Student: An isoleucine sits among the arginines and glutamates of a helical patch on this target, a ProQ/FINO family protein from Ectothiorhodospira haloalkaliphila. How does a 66-residue minibinder meet it?

The target sequence is MTQVPPLNARQRRIHARKQAIKWLKQRWPRVFAGQPVPLSLGANERILQARLEDPQAPPARSVKDALRWWVNQPPYLRRVAAGQPRRDLEGQEVEPVTSEHQAYARIRYREIKRRRDPEVATSGSS

The starting binder is MSEEEIRKLLEEYKRLLRKYGKGNEQAAFVAMFRIVLKVVGGDFDKAEEVMDRVMKLVKEEEEESQ

Co-folded model of the target and the binder:
Amino acid sequence: MTQVPPLNARQRRIHARKQAIKWLKQRWPRVFAGQPVPLSLGANERILQARLEDPQAPPARSVKDALRWWVNQPPYLRRVAAGQPRRDLEGQEVEPVTSEHQAYARIRYREIKRRRDPEVATSGSS
Amino acid sequence: MSEEEIRKLLEEYKRLLRKYGKGNEQAAFVAMFRIVLKVVGGDFDKAEEVMDRVMKLVKEEEEESQ
């Protein structure tokens, strides 16, 4: 009888990251549940601190993985590149995105788009 | 900008990536961007073009060394 094999280490990390994204959206819906917004500097530290106060919170590694994933998604990068203001976890505008961070986001966005669509990645081809 | 100049900037960016460590690529980028901005005389659009090219070269080297 064929059994479903247990998740390997990579699959467990992806599953845990997805659970952490769900937790972020539930806990801070103003910045995670809808269209992405650039996050305030220091948001990661505040999130990790809040994790210690929530018995249902995911492990710190999973939260760090989720935040890294979130800030590297094309919709997030596009908003950073456009210079939308950074918001704290309560949704309040708190600081600008610097020109250097906007440039980083533009370059990262183009890089990710090239990888996902090889026709776009080759210069001059569809 | 010459290919020799780009290769020098690529090597410097690789040194910054090692200095800042894995997971800190944005900080390495910002440090490098400021260097490149000086090289191009404060032209922000040109600095971004150079950084885009340098980052592509780093990626190509990573893919070749798999």

Tutor: Every structure and outcome here comes from computation, with nothing measured. That isoleucine is target I107, and binder residues F29, E48, D52 and M55 gather around it. The binder's second helix lies against target E100, H101, A103 and Y104, while acidic side chains on its third helix pair with target R106, R110 and R114.

Student: Is this binder improved by E48D+K56W?

Tutor: It appears not; predicted binding worsens greatly. Binder E48 originally rests against target A103, R106 and I107 and forms salt bridges with R106 and R110, while binder K56 only grazes target R114. Aspartate keeps the charge but is one carbon shorter, so it may not reach those arginines. The variant has no reliable placement, though, and the bulky tryptophan could also be responsible. The start remains the working design.

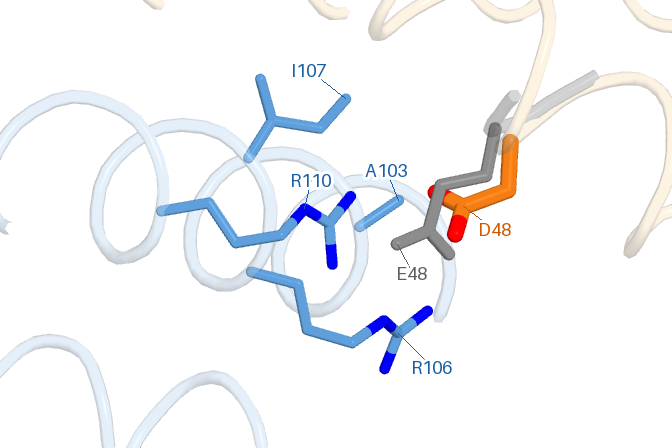
E48D laid onto the earlier pose, with the old side chain gray, the new one orange, and target A103, R106, I107 and R110 blue. The close-ups each come from a single predicted structure, whose polar contacts are dashed; the discussion ignores those that don't recur across predictions.

Student: Would the M55Y variant outcompete the working design for the target?

Tutor: Yes, the prediction is that it would. The methionine, on the third helix, touches only target I107. Tyrosine keeps that contact, reaches target E111 and hydrogen-bonds to target R108. A ring tipped with a hydroxyl plausibly suits this border between nonpolar and charged surface. Although binder Q26 loses its hydrogen bond to target H101, M55Y is carried forward.

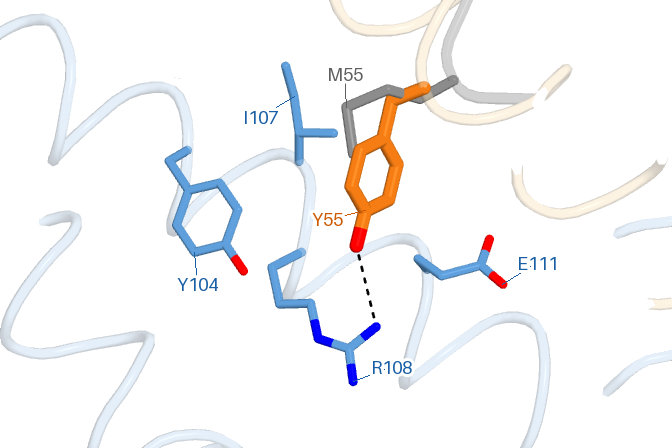
M55Y with target Y104, I107, R108 and E111.

Student: Does F44L+K56N make it bind the target better?

Tutor: Yes, computed binding goes up. On the third helix, F44 touches target S99, E100 and A103, whereas the smaller leucine touches only S99. K56 has no lasting partner, but asparagine hydrogen-bonds to target R114, and a neutral amide may suit that arginine better than another positive charge. Binder Y55 also switches its hydrogen bond from target R108 to E111. Neither mutation can be credited alone, and both join the working design.

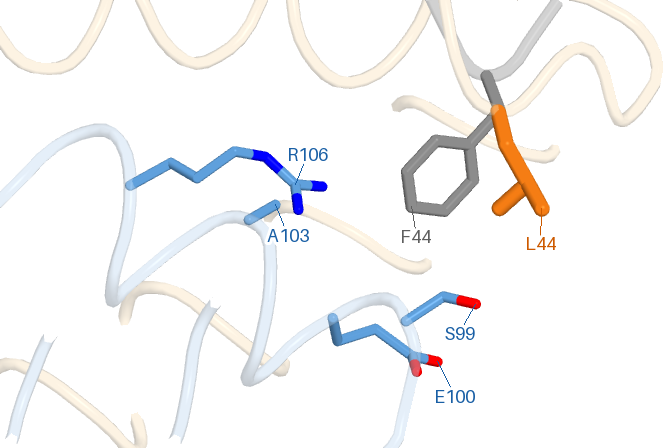
F44L with target S99, E100, A103 and R106.

Student: Does the Q26E variant retain less affinity than the working design?

Tutor: No, it is predicted to retain about the same. On the second helix, glutamate lies against target H101 and Y104 just as glutamine does. Their shapes are similar, and the added charge finds no salt bridge. Q26 stays.

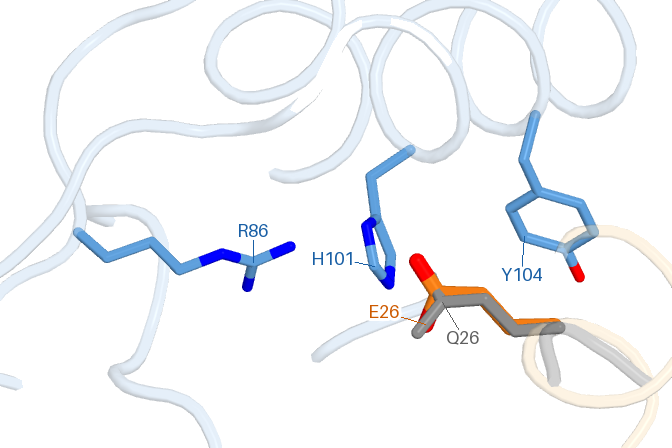
Q26E with target R86, H101 and Y104.

Student: Would D52E be expected to raise or lower binding?

Tutor: Neither; it would likely leave binding unchanged. Either acid at this third-helix position rests on target I107 and forms a salt bridge with R110, so the extra carbon seems tolerated. Binder E48 and M51 pick up some packing without evident benefit, and D52 stays.

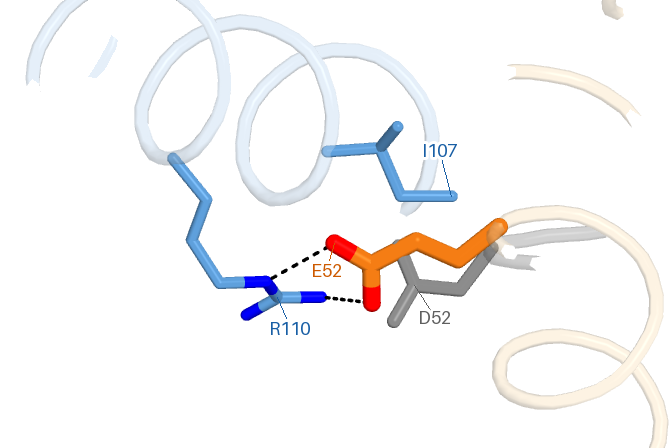
D52E with target I107 and R110.

Student: Is F33I+S65A predicted to strengthen or weaken binding?

Tutor: Neither; predicted binding stays about the same. F33, on the second helix, covers target E100 and A103, while isoleucine keeps only E100. Binder position 65, near the chain's end, has no persistent contact either way. An aromatic ring seems dispensable at 33, at least in this pairing, but neither mutation is kept.

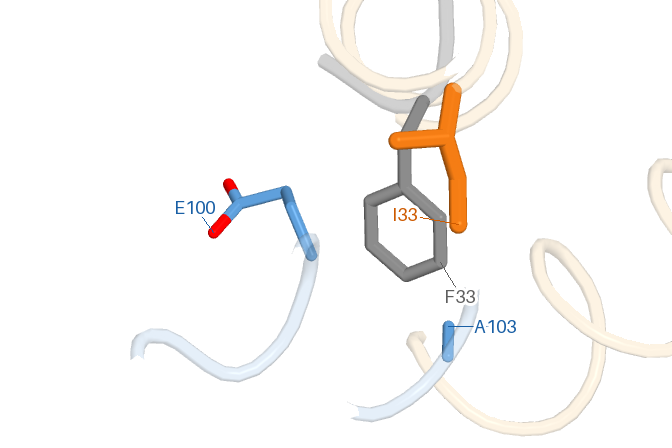
F33I with target E100 and A103.

Student: Is the binder improved by Q26F?

Tutor: It appears not; modelled binding is far worse. Phenylalanine still meets target H101 and Y104, but its neighbours lose packing: binder F29 against target A103, V30 against H101, and R34 against E100. Since glutamate is tolerated here, I infer that the broad, rigid ring disturbs how the second helix sits.

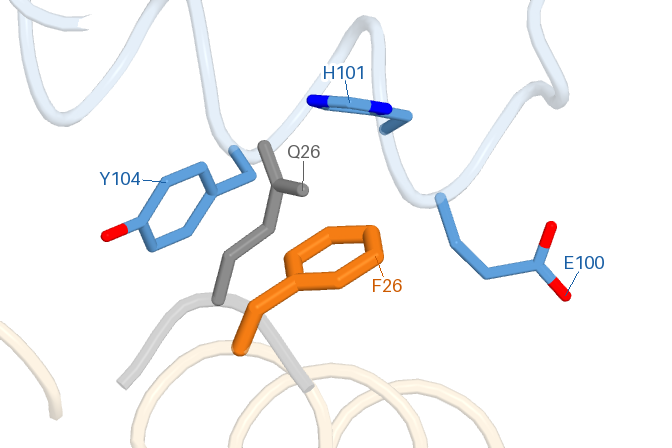
Q26F with target E100, H101 and Y104.

Student: Would E48W outcompete the working design?

Tutor: No, it would be expected to lose. Tryptophan lies against target A103 and R106 but cannot replace the glutamate's salt bridges to R106 and R110. Binder D52 also slips off target I107. This arginine-rich spot seems to reward negative charge more than added surface.

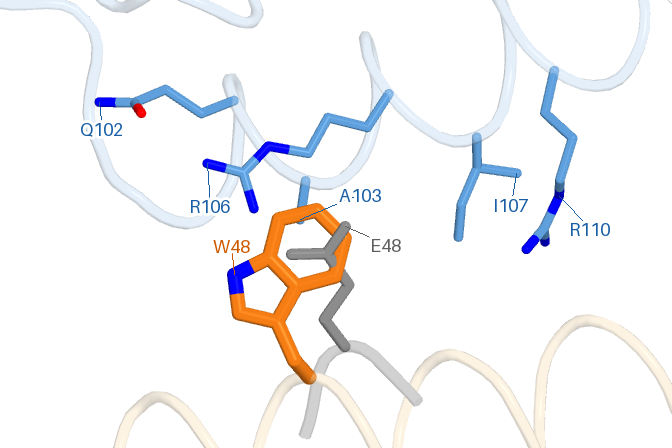
E48W with target Q102, A103, R106, I107 and R110.

Student: Does F33H+R34Y make it bind better?

Tutor: No, it is predicted to bind far worse. In the working design, F33 covers target E100 and A103, and binder R34 forms a salt bridge with E100. Histidine makes the first position more polar, and tyrosine removes the charge from the second. Either could matter, but the variant cannot be placed with confidence, so its contacts are unknown.

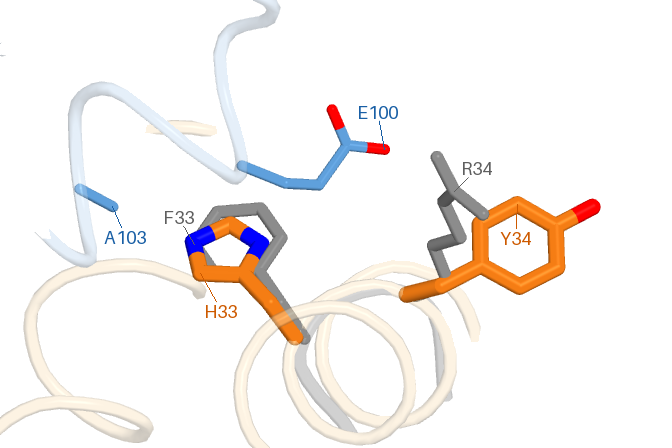
F33H+R34Y laid onto the earlier pose, with target E100 and A103.

Student: Does F29L retain less affinity than the working design?

Tutor: Yes, far less in the prediction. From the second helix, F29 spans target A103, Y104 and I107. Leucine keeps Y104 and I107 but misses A103, and new packing by binder E48 and M51 does not compensate. Being hydrophobic is apparently insufficient here; the patch seems to need the ring's breadth.

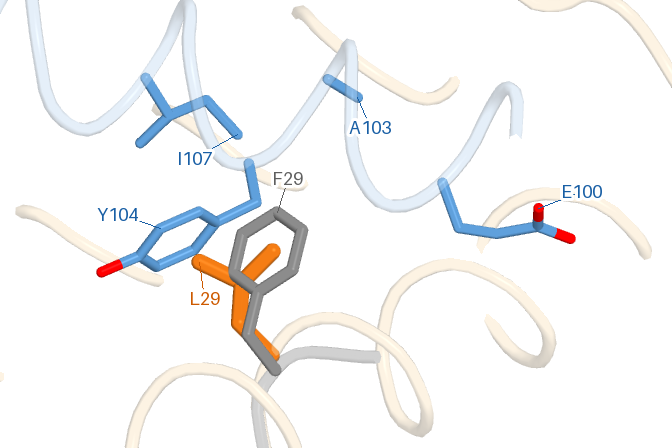
F29L with target E100, A103, Y104 and I107.

Student: Would F33W be expected to raise or lower binding?

Tutor: Lower it, most likely. Tryptophan touches target E100 and A103 as phenylalanine does, but neighbouring binder R34 loses both its packing and its salt bridge with E100. The larger ring may crowd the arginine out, which would fit the smaller isoleucine being tolerated.

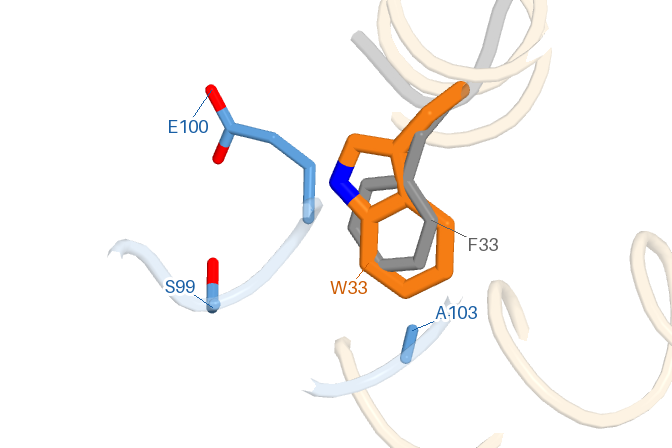
F33W with target S99, E100 and A103.

Student: Is V30Q+D52W predicted to strengthen or weaken binding?

Tutor: Predicted to weaken it greatly. V30, on the second helix, sits against target E100 and H101, whereas glutamine meets Y104 instead. At binder position 52, tryptophan spreads over target I107, R110, E111 and R114 but gives up the salt bridge to R110. The whole binder shifts, with its Q26 leaving target H101 and Y104. Wider contact by one side chain need not mean a better fit, though the two mutations' effects cannot be separated.

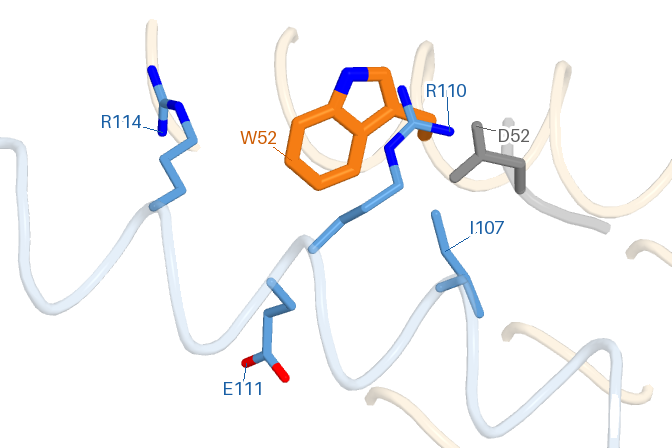
D52W with target I107, R110, E111 and R114.

Student: Is the binder improved by V30A+Y55Q?

Tutor: It appears not; computed binding falls steeply. Alanine keeps the valine's contact with target E100 but loses H101. Glutamine keeps the tyrosine's contact with target I107 but loses both packing and hydrogen bond at E111. Each helix gives up some coverage, and either loss, or both, could account for the fall.

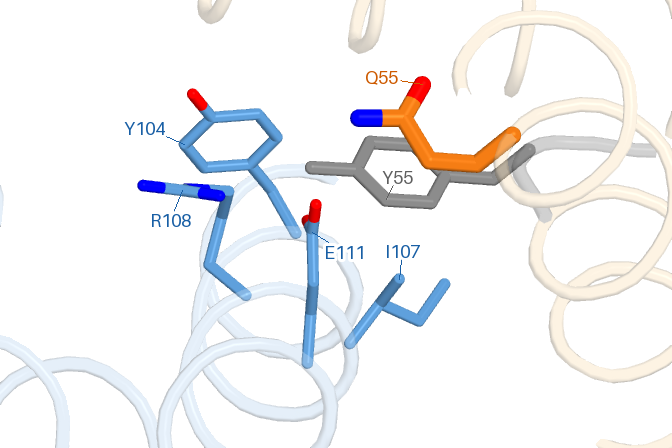
Y55Q with target Y104, I107, R108 and E111.

Student: Would V30N+K59N outcompete the working design?

Tutor: No, it is predicted to lose by a wide margin. K59, on the third helix, leans on target E111 but lies near the like charge of target R108, so removing it could help or hurt. V30N puts a polar amide where valine packs against target E100 and H101. No dependable pose emerges to explain the result. Every variant changing V30 so far fares badly, but always alongside another mutation.

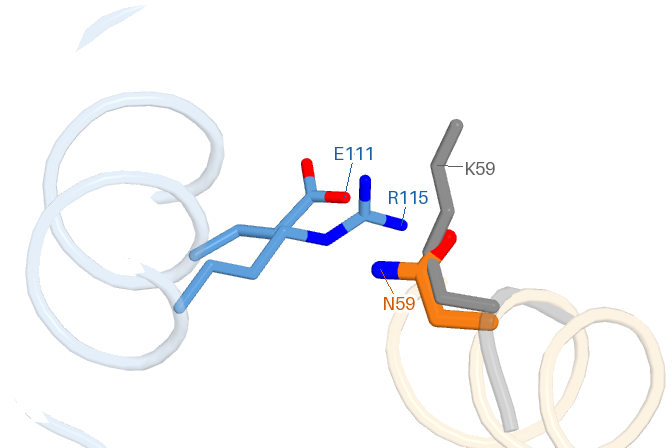
K59N laid onto the earlier pose, with target E111 and R115.

Student: Does Y55M make it bind better?

Tutor: No, modelled binding is worse. Restoring methionine keeps target I107 covered but drops the packing and hydrogen bond with target E111. A new salt bridge from binder E25 to target R68 does not make up for it. This reversal supports the tyrosine's value even with L44 and N56 present.

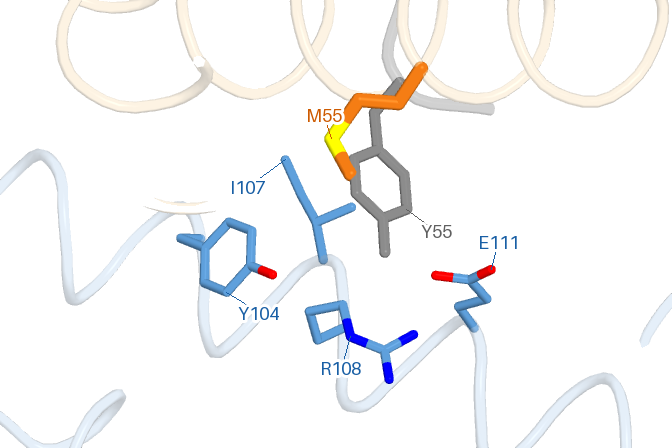
Y55M with target Y104, I107, R108 and E111.

Student: Does L44V retain less affinity than the working design?

Tutor: No, its predicted affinity is about the same. Leucine rests on target S99, while the shorter valine scarcely reaches it, suggesting that this contact contributes little. L44 stays.

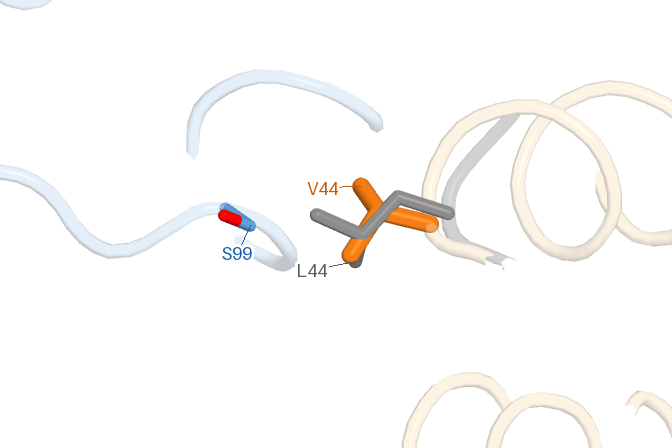
L44V with target S99.

Student: Would E25R be expected to raise or lower binding?

Tutor: Neither; it would likely leave binding unchanged. E25, on the second helix, only brushes target Y104, and arginine finds no regular partner. The position seems too peripheral for a charge reversal to matter, and E25 stays.

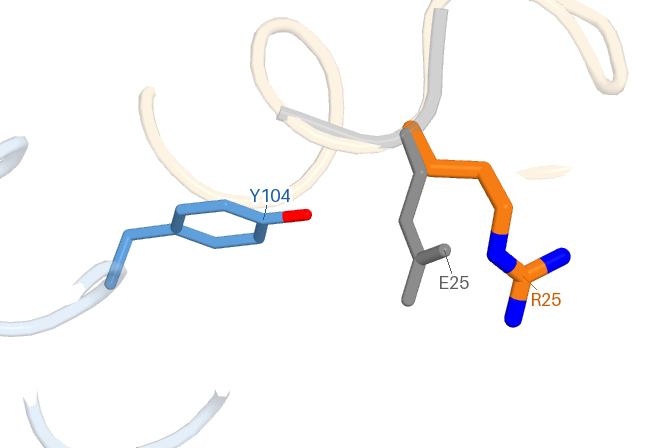
E25R with target Y104.

Student: Which design comes out best overall?

Tutor: The one carrying M55Y+F44L+K56N. It is predicted to bind far better than the start, with a confidently modelled interface.

Its sequence is MSEEEIRKLLEEYKRLLRKYGKGNEQAAFVAMFRIVLKVVGGDLDKAEEVMDRVYNLVKEEEEESQ

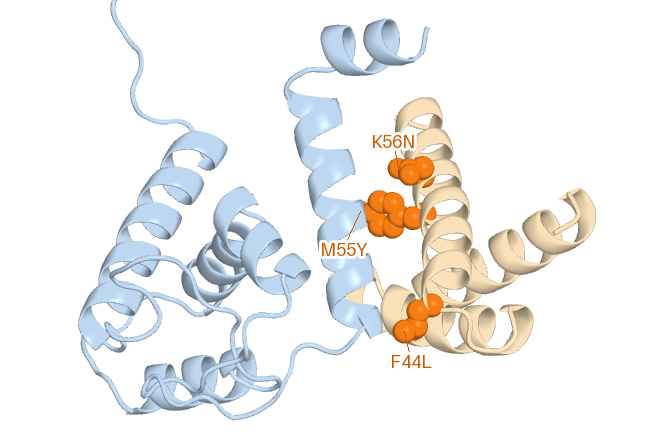
The final complex, with the target pale blue, the binder pale orange, and binder L44, Y55 and N56 as orange spheres.

Student: So what does this target want from a binder?

Tutor: The predictions favor a nonpolar centre with matched charges around it. On the binder, that means a phenylalanine at 29 spanning target A103, Y104 and I107, and a tyrosine at 55 covering target I107 and hydrogen-bonding nearby. They favor glutamate at binder 48 for target R106 and R110, and either acid at binder 52 for R110. Binder V30 against target E100 and H101, binder R34 paired with E100, and binder N56 bonded to target R114 also look useful, though none is tested alone.

Binder 26 accepts glutamine or glutamate, 33 phenylalanine or isoleucine, and 44 leucine or valine. The predictions argue against bulky rings at binder 26 and 48, enlarging 33 to tryptophan, giving up the rings at 29 and 55, and trading salt bridges for bulk.